Target, a polyketide cyclase from Chloroflexota: MAAQFQHSQVIDRPIDKVFHFMVNEHVRNHPRWDPDIELWLEAERPIEVGTVIRRRNRRSGKPVEGTMQVVEYDHNRAFGMLIHDGPIKMNGRITFEPTGDDSTIVTTYFELPDMDESMDKTFLMRRLEESGKVRKKLIESEIKE

Starting binder, a helical miniprotein of 75 residues: SLRRELREFERAYREIRREARRLLRDEGDLREALEDIEIAYRQARKARRPAEVIFLHFALLGVIHEARKRARRRR

Predicted structure:
């Protein structure tokens, strides 16, 4: 069974703006909440199913080349991606749900298909929590109430 | 190849542990992260799951890289 984990947070901004920031502008904005990641498109195109985003991950202290392929796009609901970081495969999914008038529940799911479900994920959960804090602050500072 | 990459990562693991003692003396959160990753790493090796071993080795490198960044800021 593949290893799976998730993280949820509330971002105190309307779902349309949160989704646009995190999904439609993903290539521009992801590195702003995770500066060890560079993203680019080889040719200009919208974020949609089938879009392949190039990535370079420097978290280990040296660049690891990879890709992100969009495999799910459901406007204001879900964004799914298949990620390769060198030899590592990861499935990512972000869901969006309104709560109250001007807040959004954002849940990020990760699956590591080559890893056993019993793998200790404490460090990954910690990393997601920290990047989530940065992301929330960034979105709430950039998007006005 | 994956097998060659695994051998390189395992060799570097011994160096990582040696350097970690020096760099993480005063970095409690990173020391906890290192310990969590080492537990998972030993379990993956015992279970002979090479993809997990490689992934966890990248995680170990990430802890050391963060520790080095913090050390540079103190200078």
């Amino acid at each position: 069974m593949a290893a799976q984990f998730q993280h949820s947070q509330v971002i105190d901004r309307p779902i349309d703006k949160v989704f646009h920031f995190m999904v439609n502008e993903h290539v521009r904005n992801h590195p702003r909440w995770d500066p060890d990641i560079e993203l680019w498109l080889e040719a200009e195109r919208p974020i949609e199913v089938g879009t392949v985003i190039r990535r370079r991950n420097r978290r280990s202290g040296k660049p690891v080349e990879g890709t992100m392929q969009v495999v799910e796009y459901d406007h204001n609901r879900a964004f799914g991606m298949l990620i390769h970081d060198g030899p590592i495969k990861m499935n990512g999914r972000i869901t969006f749900e309104p709560t109250g008038d001007d807040s959004t529940i954002v849940t990020t799911y990760f699956e590591l298909p080559d890893m056993d479900e019993s793998m200790d994920k404490t460090f990954l959960m910690r990393r997601l929590e920290e990047s989530g804090k940065v992301r929330k602050k960034l979105i709430e500072s950039e998007i006005k109430e | 190849s994956l097998r060659r990459e695994l051998r390189e990562f395992e060799r570097a693991y011994r160096e990582i542990r040696r350097e970690a003692r020096r760099l993480l003396r005063d970095e409690g959160d990173l020391r906890e992260a290192l310990e969590d990753i080492e537990i998972a790493y030993r379990q993956a090796r015992k279970a002979r799951r090479p993809a997990e071993v490689i992934f966890l080795h990248f995680a170990l490198l990430g802890v050391i890289h963060e520790a080095r960044k913090r050390a540079r800021r103190r200078r």

The target site combines a helix bearing Phe123, Leu124, Arg126, Arg127 and Glu130 with the strand residues Val64, Ile88 and Leu112. Loops contribute Asp36, Arg58 to Gly61, Pro87, Asp114, Met115, Met119 and Asp120. The binder faces this surface with its second and third helices.

Every structure and binding outcome here is a computer prediction, not a measurement. Each step mutates the parent, meaning the best binder so far, and is compared with it.

Problem 1. What does E52Q, in the binder's third helix, do to the starting design?

Solution. Predicted affinity decreases. Binder Glu52 packs against target Met115, Asp116 and Met119 and hydrogen bonds to the Asp116 backbone. Glutamine keeps the shape but drops the charge, and the variant cannot be placed reliably on the target. The carboxylate may matter, although it forms no salt bridge.

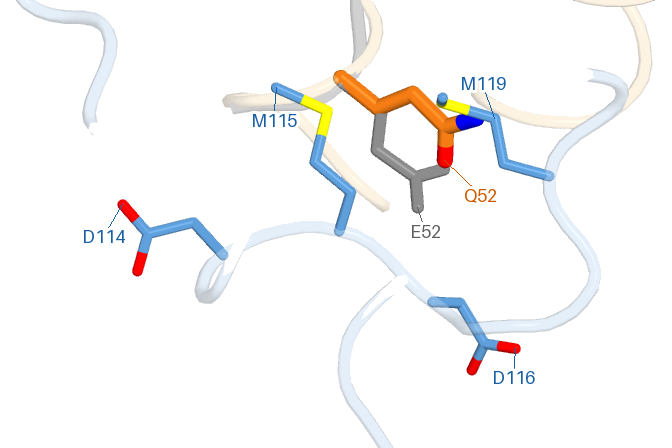
E52Q overlaid on the parent's pose near target Met115, Asp116 and Met119, with the old side chain gray, the new one orange and target residues blue. Here and below, any dashes link polar atoms that lie close in one sampled model; a bond that most other predictions lack is treated as absent in the text.

Problem 2. Further along the same helix, how does H65L fare?

Solution. It is predicted to destabilize the complex. Binder His65 lies against the target loop of Arg59, Ser60 and Gly61, and with leucine the binding mode becomes uncertain. This polar loop plausibly suits a ring that can hydrogen bond better than a purely hydrocarbon side chain.

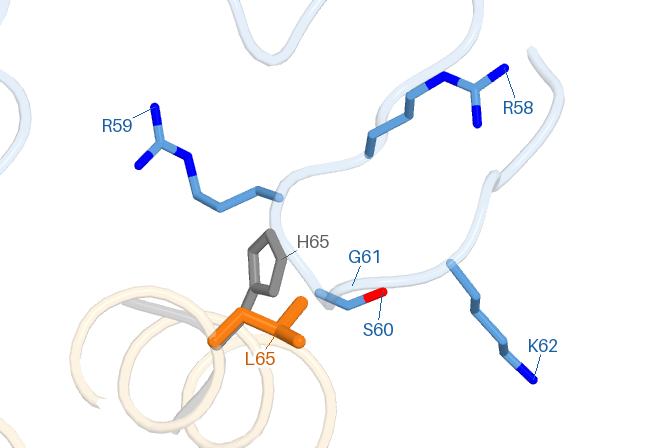
H65L overlaid on the parent's pose beside target Arg59, Ser60 and Gly61.

Problem 3. What happens with E52L, which puts a hydrophobic residue in the third helix?

Solution. The variant is predicted to bind more weakly. Leucine might suit target Met115 and Met119, but it cannot reproduce the glutamate's hydrogen bond, and no dependable arrangement emerges. Hydrophobicity alone seems insufficient here.

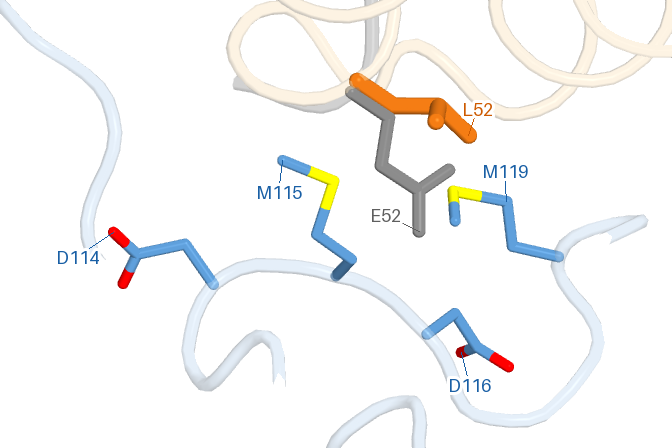
E52L overlaid on the parent's pose near target Met115, Asp116 and Met119.

Problem 4. What is the effect of a larger side chain midway along the third helix, A59I?

Solution. The mutation is predicted to be neutral. Binder Ala59 touches target Phe123, and isoleucine reaches Leu124 as well. However, binder Asp36 loses its packing on target Thr122 and its salt bridge to Arg126, while binder Glu52 loses its hydrogen bond. The gain and losses may cancel, and the parent keeps alanine.

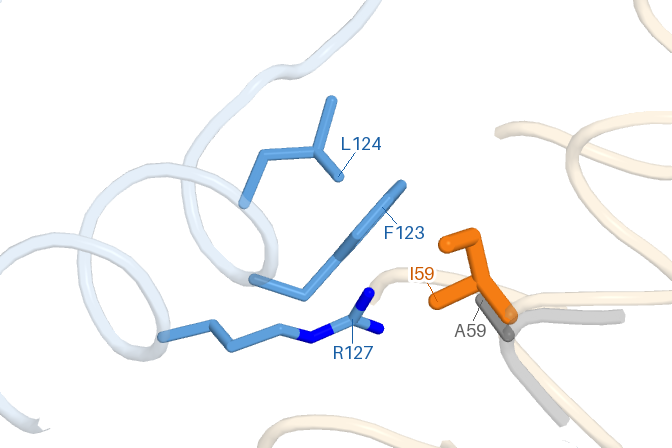
A59I with target Phe123, Leu124 and Arg127.

Problem 5. How does D36N, in the binder's second helix, affect the complex?

Solution. It is predicted to be deleterious. Binder Asp36 rests on target Thr122 and pairs with the positive charge of Arg126. Asparagine is similar in size but cannot form a salt bridge, which may be why the variant has no well-defined position on the target.

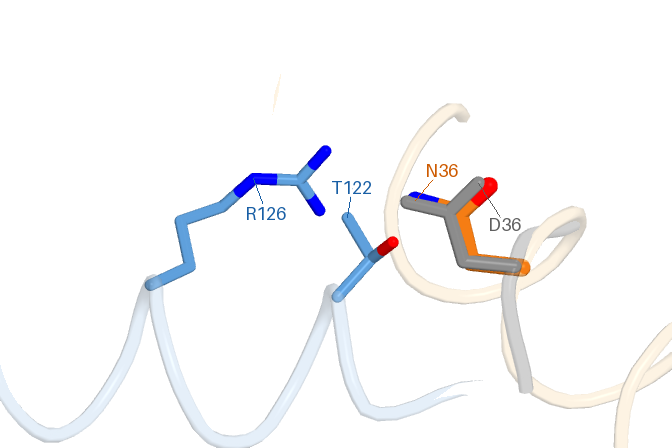
D36N overlaid on the parent's pose beside target Thr122 and Arg126.

Problem 6. What follows from placing an aromatic ring in the third helix with E52F?

Solution. Predicted affinity decreases, and the model cannot settle on a complex. Phenylalanine offers a broad surface to target Met115 and Met119 but no hydrogen bond to Asp116. Glutamine, leucine and phenylalanine differ widely, so their shared lack of negative charge is the simplest inference.

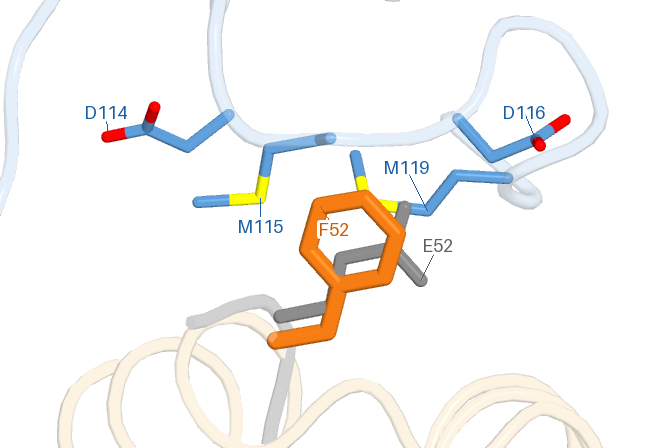
E52F overlaid on the parent's pose near target Met115, Asp116 and Met119.

Problem 7. How does the small, polar substitution H65T compare with the parent?

Solution. Weaker binding is predicted. The histidine's contacts with target Arg59, Ser60 and Gly61 give way to an uncertain pose. Since threonine is polar and leucine is not, polarity alone cannot explain both results, and the ring's shape and reach probably count too.

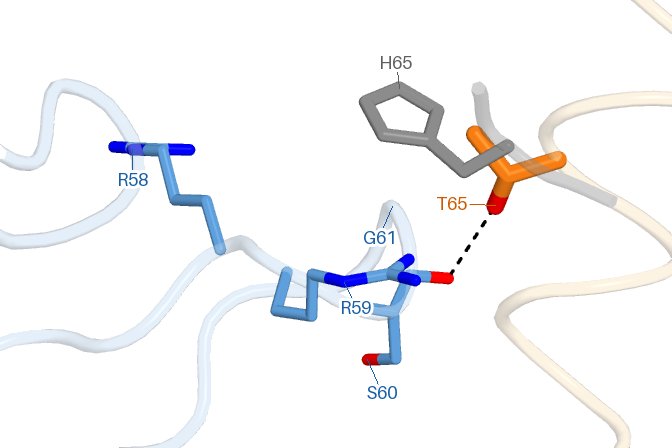
H65T beside target Arg59, Ser60 and Gly61.

Problem 8. What does removing a charge from the second helix with E32Q do?

Solution. Predicted affinity increases. Binder Glu32 only grazes target Arg126, whereas Gln32 packs against it. An acid might look like the natural partner for arginine, but this glutamate forms no salt bridge. Binder Asp36 already supplies one, so a neutral amide may fit more comfortably alongside. E32Q is carried forward in the new parent.

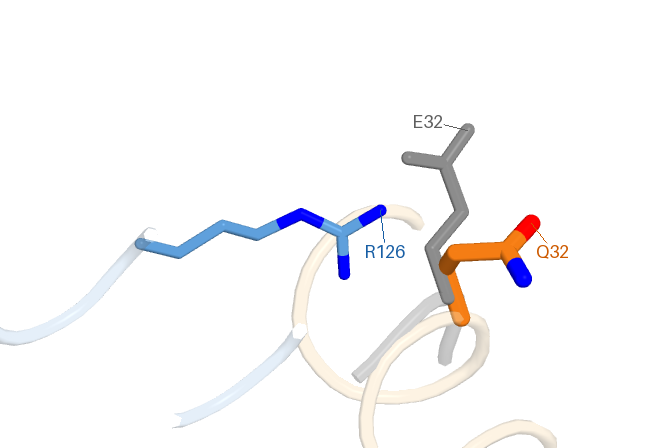
E32Q beside target Arg126.

Problem 9. With Gln32 in the binder, what is the effect of E52Q?

Solution. It is predicted to destabilize the complex severely. In this parent, Glu52 packs on target Met115 and Met119 and still hydrogen bonds to the Asp116 backbone. Glutamine again leaves the placement unresolved, so the preference for glutamate persists in the new background.

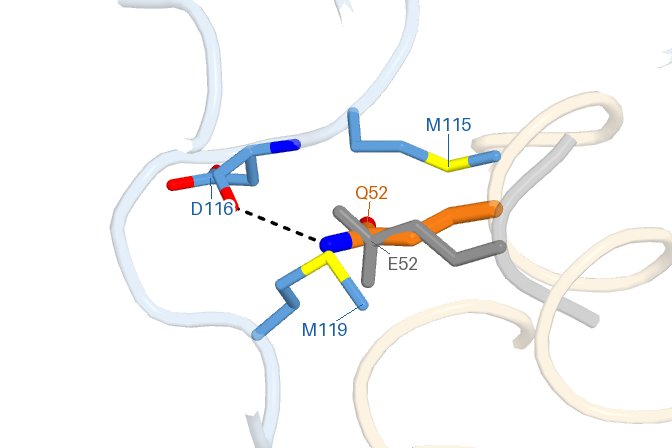
E52Q near target Met115, Asp116 and Met119.

Problem 10. How does the binder respond to L61H in its third helix?

Solution. Predicted affinity decreases sharply. Binder Leu61 packs against target Ser60, and the histidine variant yields no trustworthy complex. A polar neighbor evidently does not always call for a polar partner. Leucine may fit the loop better or support the binder's own helix.

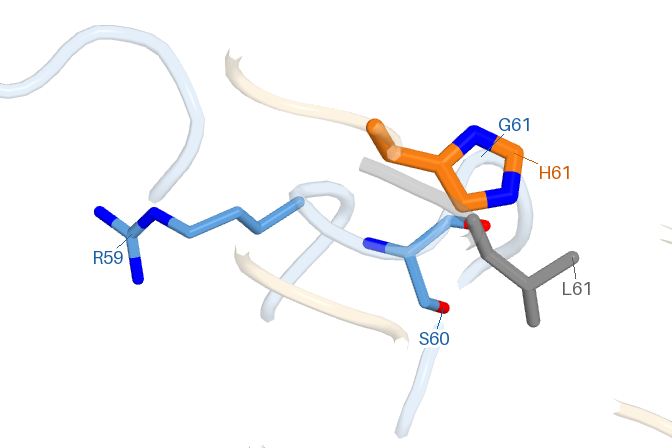
L61H beside target Arg59, Ser60 and Gly61.

Problem 11. What comes of trimming a methyl group near the start of the third helix with A51G?

Solution. The variant is predicted to bind much more weakly. Binder Ala51 sits against target Asp114, and with glycine the docking becomes doubtful. Glycine removes the contacting methyl group and makes the backbone more flexible, which could fray the helix.

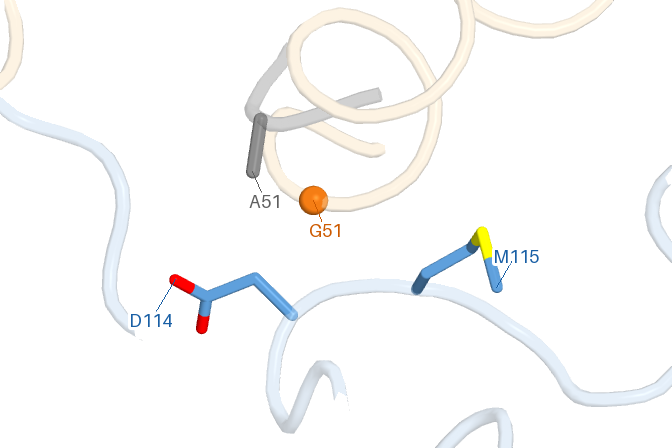
A51G near target Asp114 and Met115.

Problem 12. What about a longer, charged residue at that position, A51E?

Solution. This is predicted to be strongly deleterious, with no credible placement on the target. Glutamate would bring bulk and negative charge to where alanine meets target Asp114. Crowding and repulsion are both plausible causes.

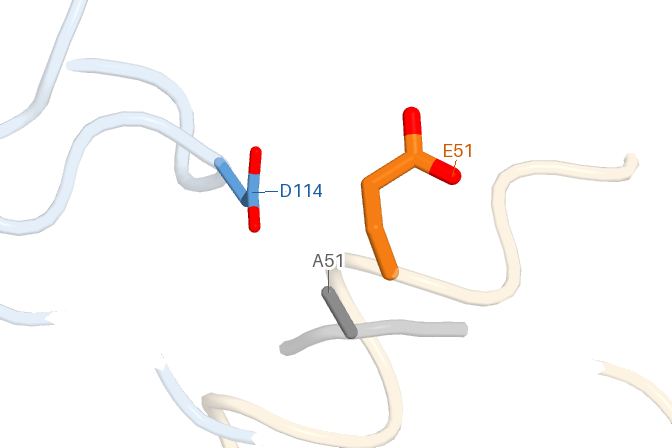
A51E beside target Asp114.

Problem 13. What does A40V, in the second helix, do to the parent?

Solution. Predicted affinity increases greatly. Binder Ala40 only brushes target Asp120, but Val40 packs on Phe123, giving that aromatic ring a branched hydrophobic partner. The surrounding contacts shift too: binder Asp36 gains Phe123, Ile39 gains Asp120, and Gln43 gains Met119.

Meanwhile, binder Ile37 leaves Phe123, Arg49 leaves Asp116, and Glu52 loses its hydrogen bond to the Asp116 backbone. Better seating of the second helix appears to outweigh these losses. The new parent carries E32Q+A40V.

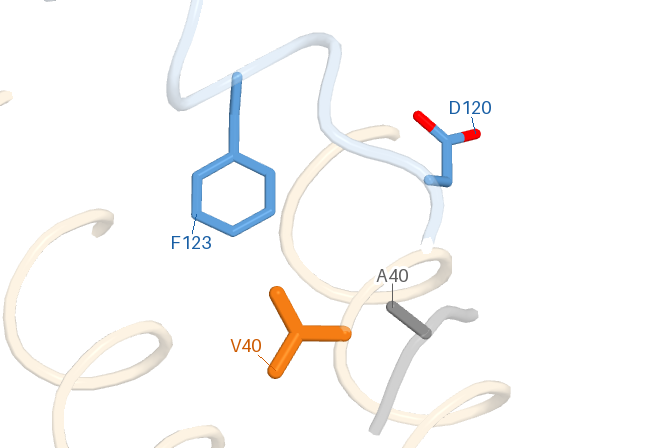
A40V with target Asp120 and Phe123.

Problem 14. On this parent, how does A59F in the third helix fare?

Solution. Far weaker binding is predicted. Binder Ala59 touches target Phe123, while Phe59 also reaches Leu124 and Arg127. Binder Phe55 gains Leu124, Leu56 gains Phe123, and Glu52 recovers its hydrogen bond.

However, the contacts of binder Ile39 with Asp120 and Gln43 with Met119 disappear, as does a hydrogen bond from binder Arg49 to the Asp114 backbone. As with isoleucine, added bulk at 59 costs contacts on the second helix, perhaps by wedging it away from the target.

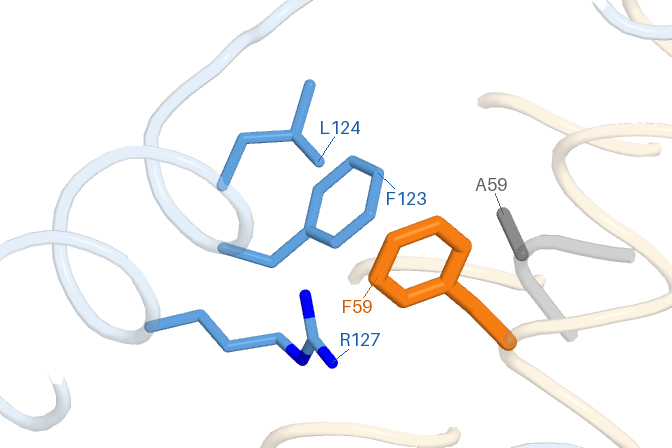
A59F with target Phe123, Leu124 and Arg127.

Problem 15. What is the result of A51V, the same alanine-to-valine exchange as at 40 but in the third helix?

Solution. A large decrease in affinity is predicted. Alanine's contact with target Asp114 is replaced by an ill-defined pose. Valine is bulkier and less favorable in helices. Together with glycine and glutamate, it suggests that position 51 needs a side chain that is both small and helix-forming.

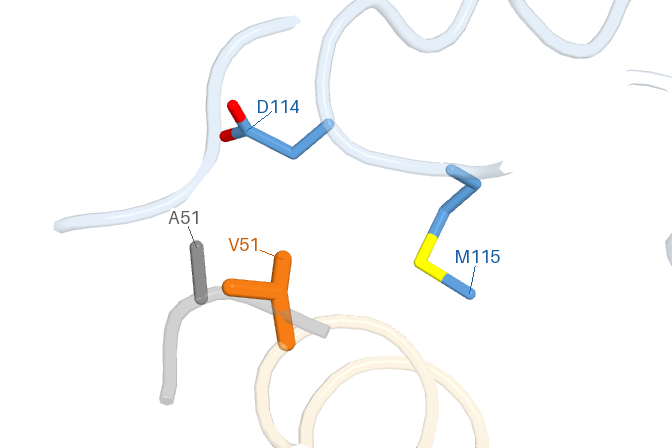
A51V overlaid on the parent's pose near target Asp114 and Met115.

Problem 16. Now that the binder has both Gln32 and Val40, what does E52Q do?

Solution. It is predicted to be highly deleterious, and the pose is again unreliable. Binder Glu52 now packs only on target Met115, so the Asp116 hydrogen bond cannot be the whole reason glutamate is favored. Its charge may help organize the binder itself, but the interface contacts leave this unexplained.

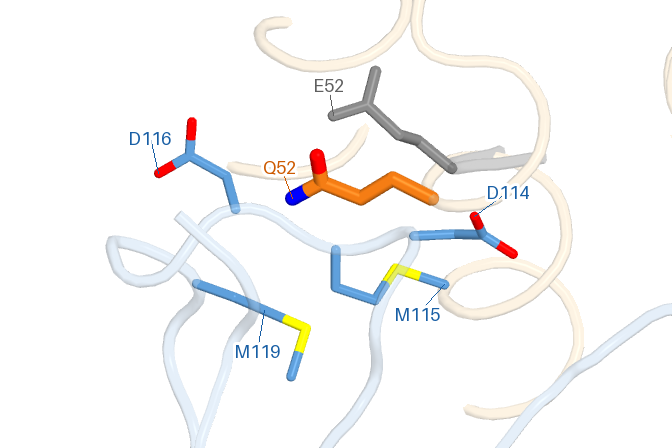
E52Q near target Asp114, Met115, Asp116 and Met119.

Problem 17. How does A12V, in the binder's first helix, affect binding?

Solution. The mutation is predicted to destabilize the complex greatly. Binder Ala12 has no consistent contact with the target, yet the valine variant cannot be docked with confidence. Interface contacts offer no explanation, though a branched side chain could disturb the binder's fold.

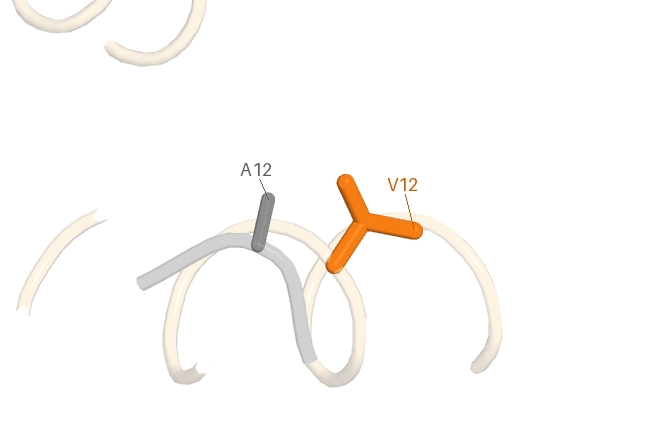
A12V overlaid on the parent's pose, with no target residue close enough to draw.

Problem 18. What happens when G62A adds a methyl group to the third helix?

Solution. Predicted affinity decreases steeply. Binder Gly62 makes only glancing contact with target Arg59, Ser60 and Arg127, and alanine leaves the complex poorly defined. Alanine usually favors helices, but here the absence of a side chain may let the helix approach the target closely.

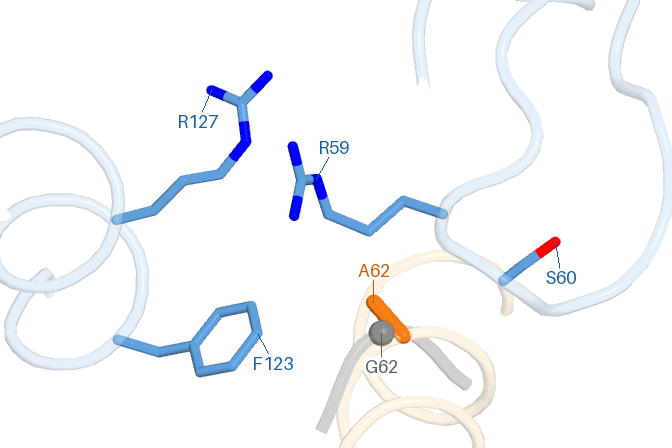
G62A among target Arg59, Ser60, Phe123 and Arg127.

Problem 19. What is the effect of E10A in the first helix?

Solution. The variant is predicted to bind far more weakly and has no convincing pose. Binder Glu10 makes no lasting contact with the target, so the interface does not account for this. A role in the binder's own structure or charge balance is possible.

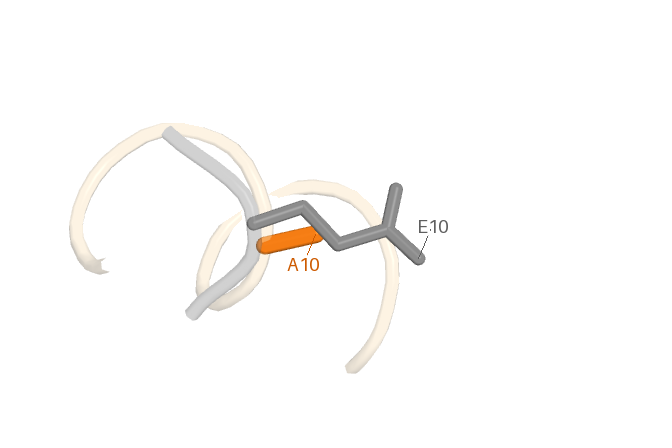
E10A overlaid on the parent's pose, with no target residue near enough to show.

The best design overall is E32Q+A40V. It is predicted to bind much more tightly than the starting binder, and its interface is modelled with confidence.

Its sequence: SLRRELREFERAYREIRREARRLLRDEGDLRQALEDIEIVYRQARKARRPAEVIFLHFALLGVIHEARKRARRRR

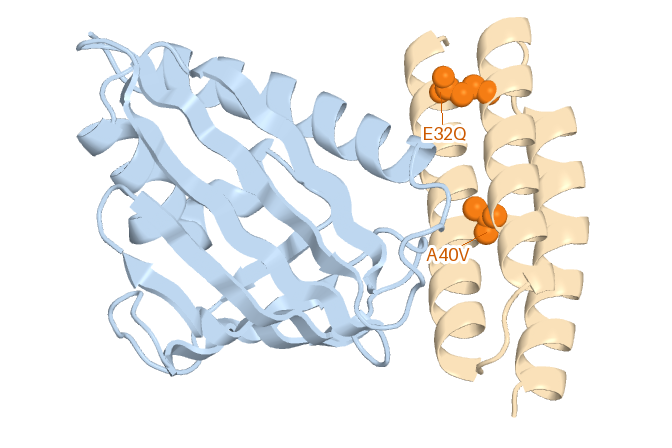
The whole final complex, with the target pale blue, the binder pale orange and the side chains of Gln32 and Val40 as orange spheres.

For this target, the predictions favor compact hydrophobic packing on Phe123, supplied by binder Val40 and Ala59. Beside target Arg126 they favor an acid at binder position 36 and a neutral amide at 32. The target's Ser60 loop is best met by binder Leu61 and His65, with the histidine also hydrogen bonding to the target's own Asp36. Near target Asp114 and Met115, the preferred binder residues are alanine at 51 and glutamate at 52.

Other modelled contacts remain untested by mutation. Binder Phe55 covers target Ile88, Leu112, Met115 and Met119, while binder Phe58 covers Ser60, Val64, Pro87 and Ile88. Binder Lys69 and Arg70 form salt bridges with target Asp36 and Glu130, respectively, although binder Glu66 places a like charge near both acids.

The predictions argue against neutralizing binder positions 36 or 52, replacing Ala51, Leu61 or His65, putting an aromatic ring at 59, or adding even a methyl group at 62. They also favor retaining Glu10 and Ala12, despite their distance from the target.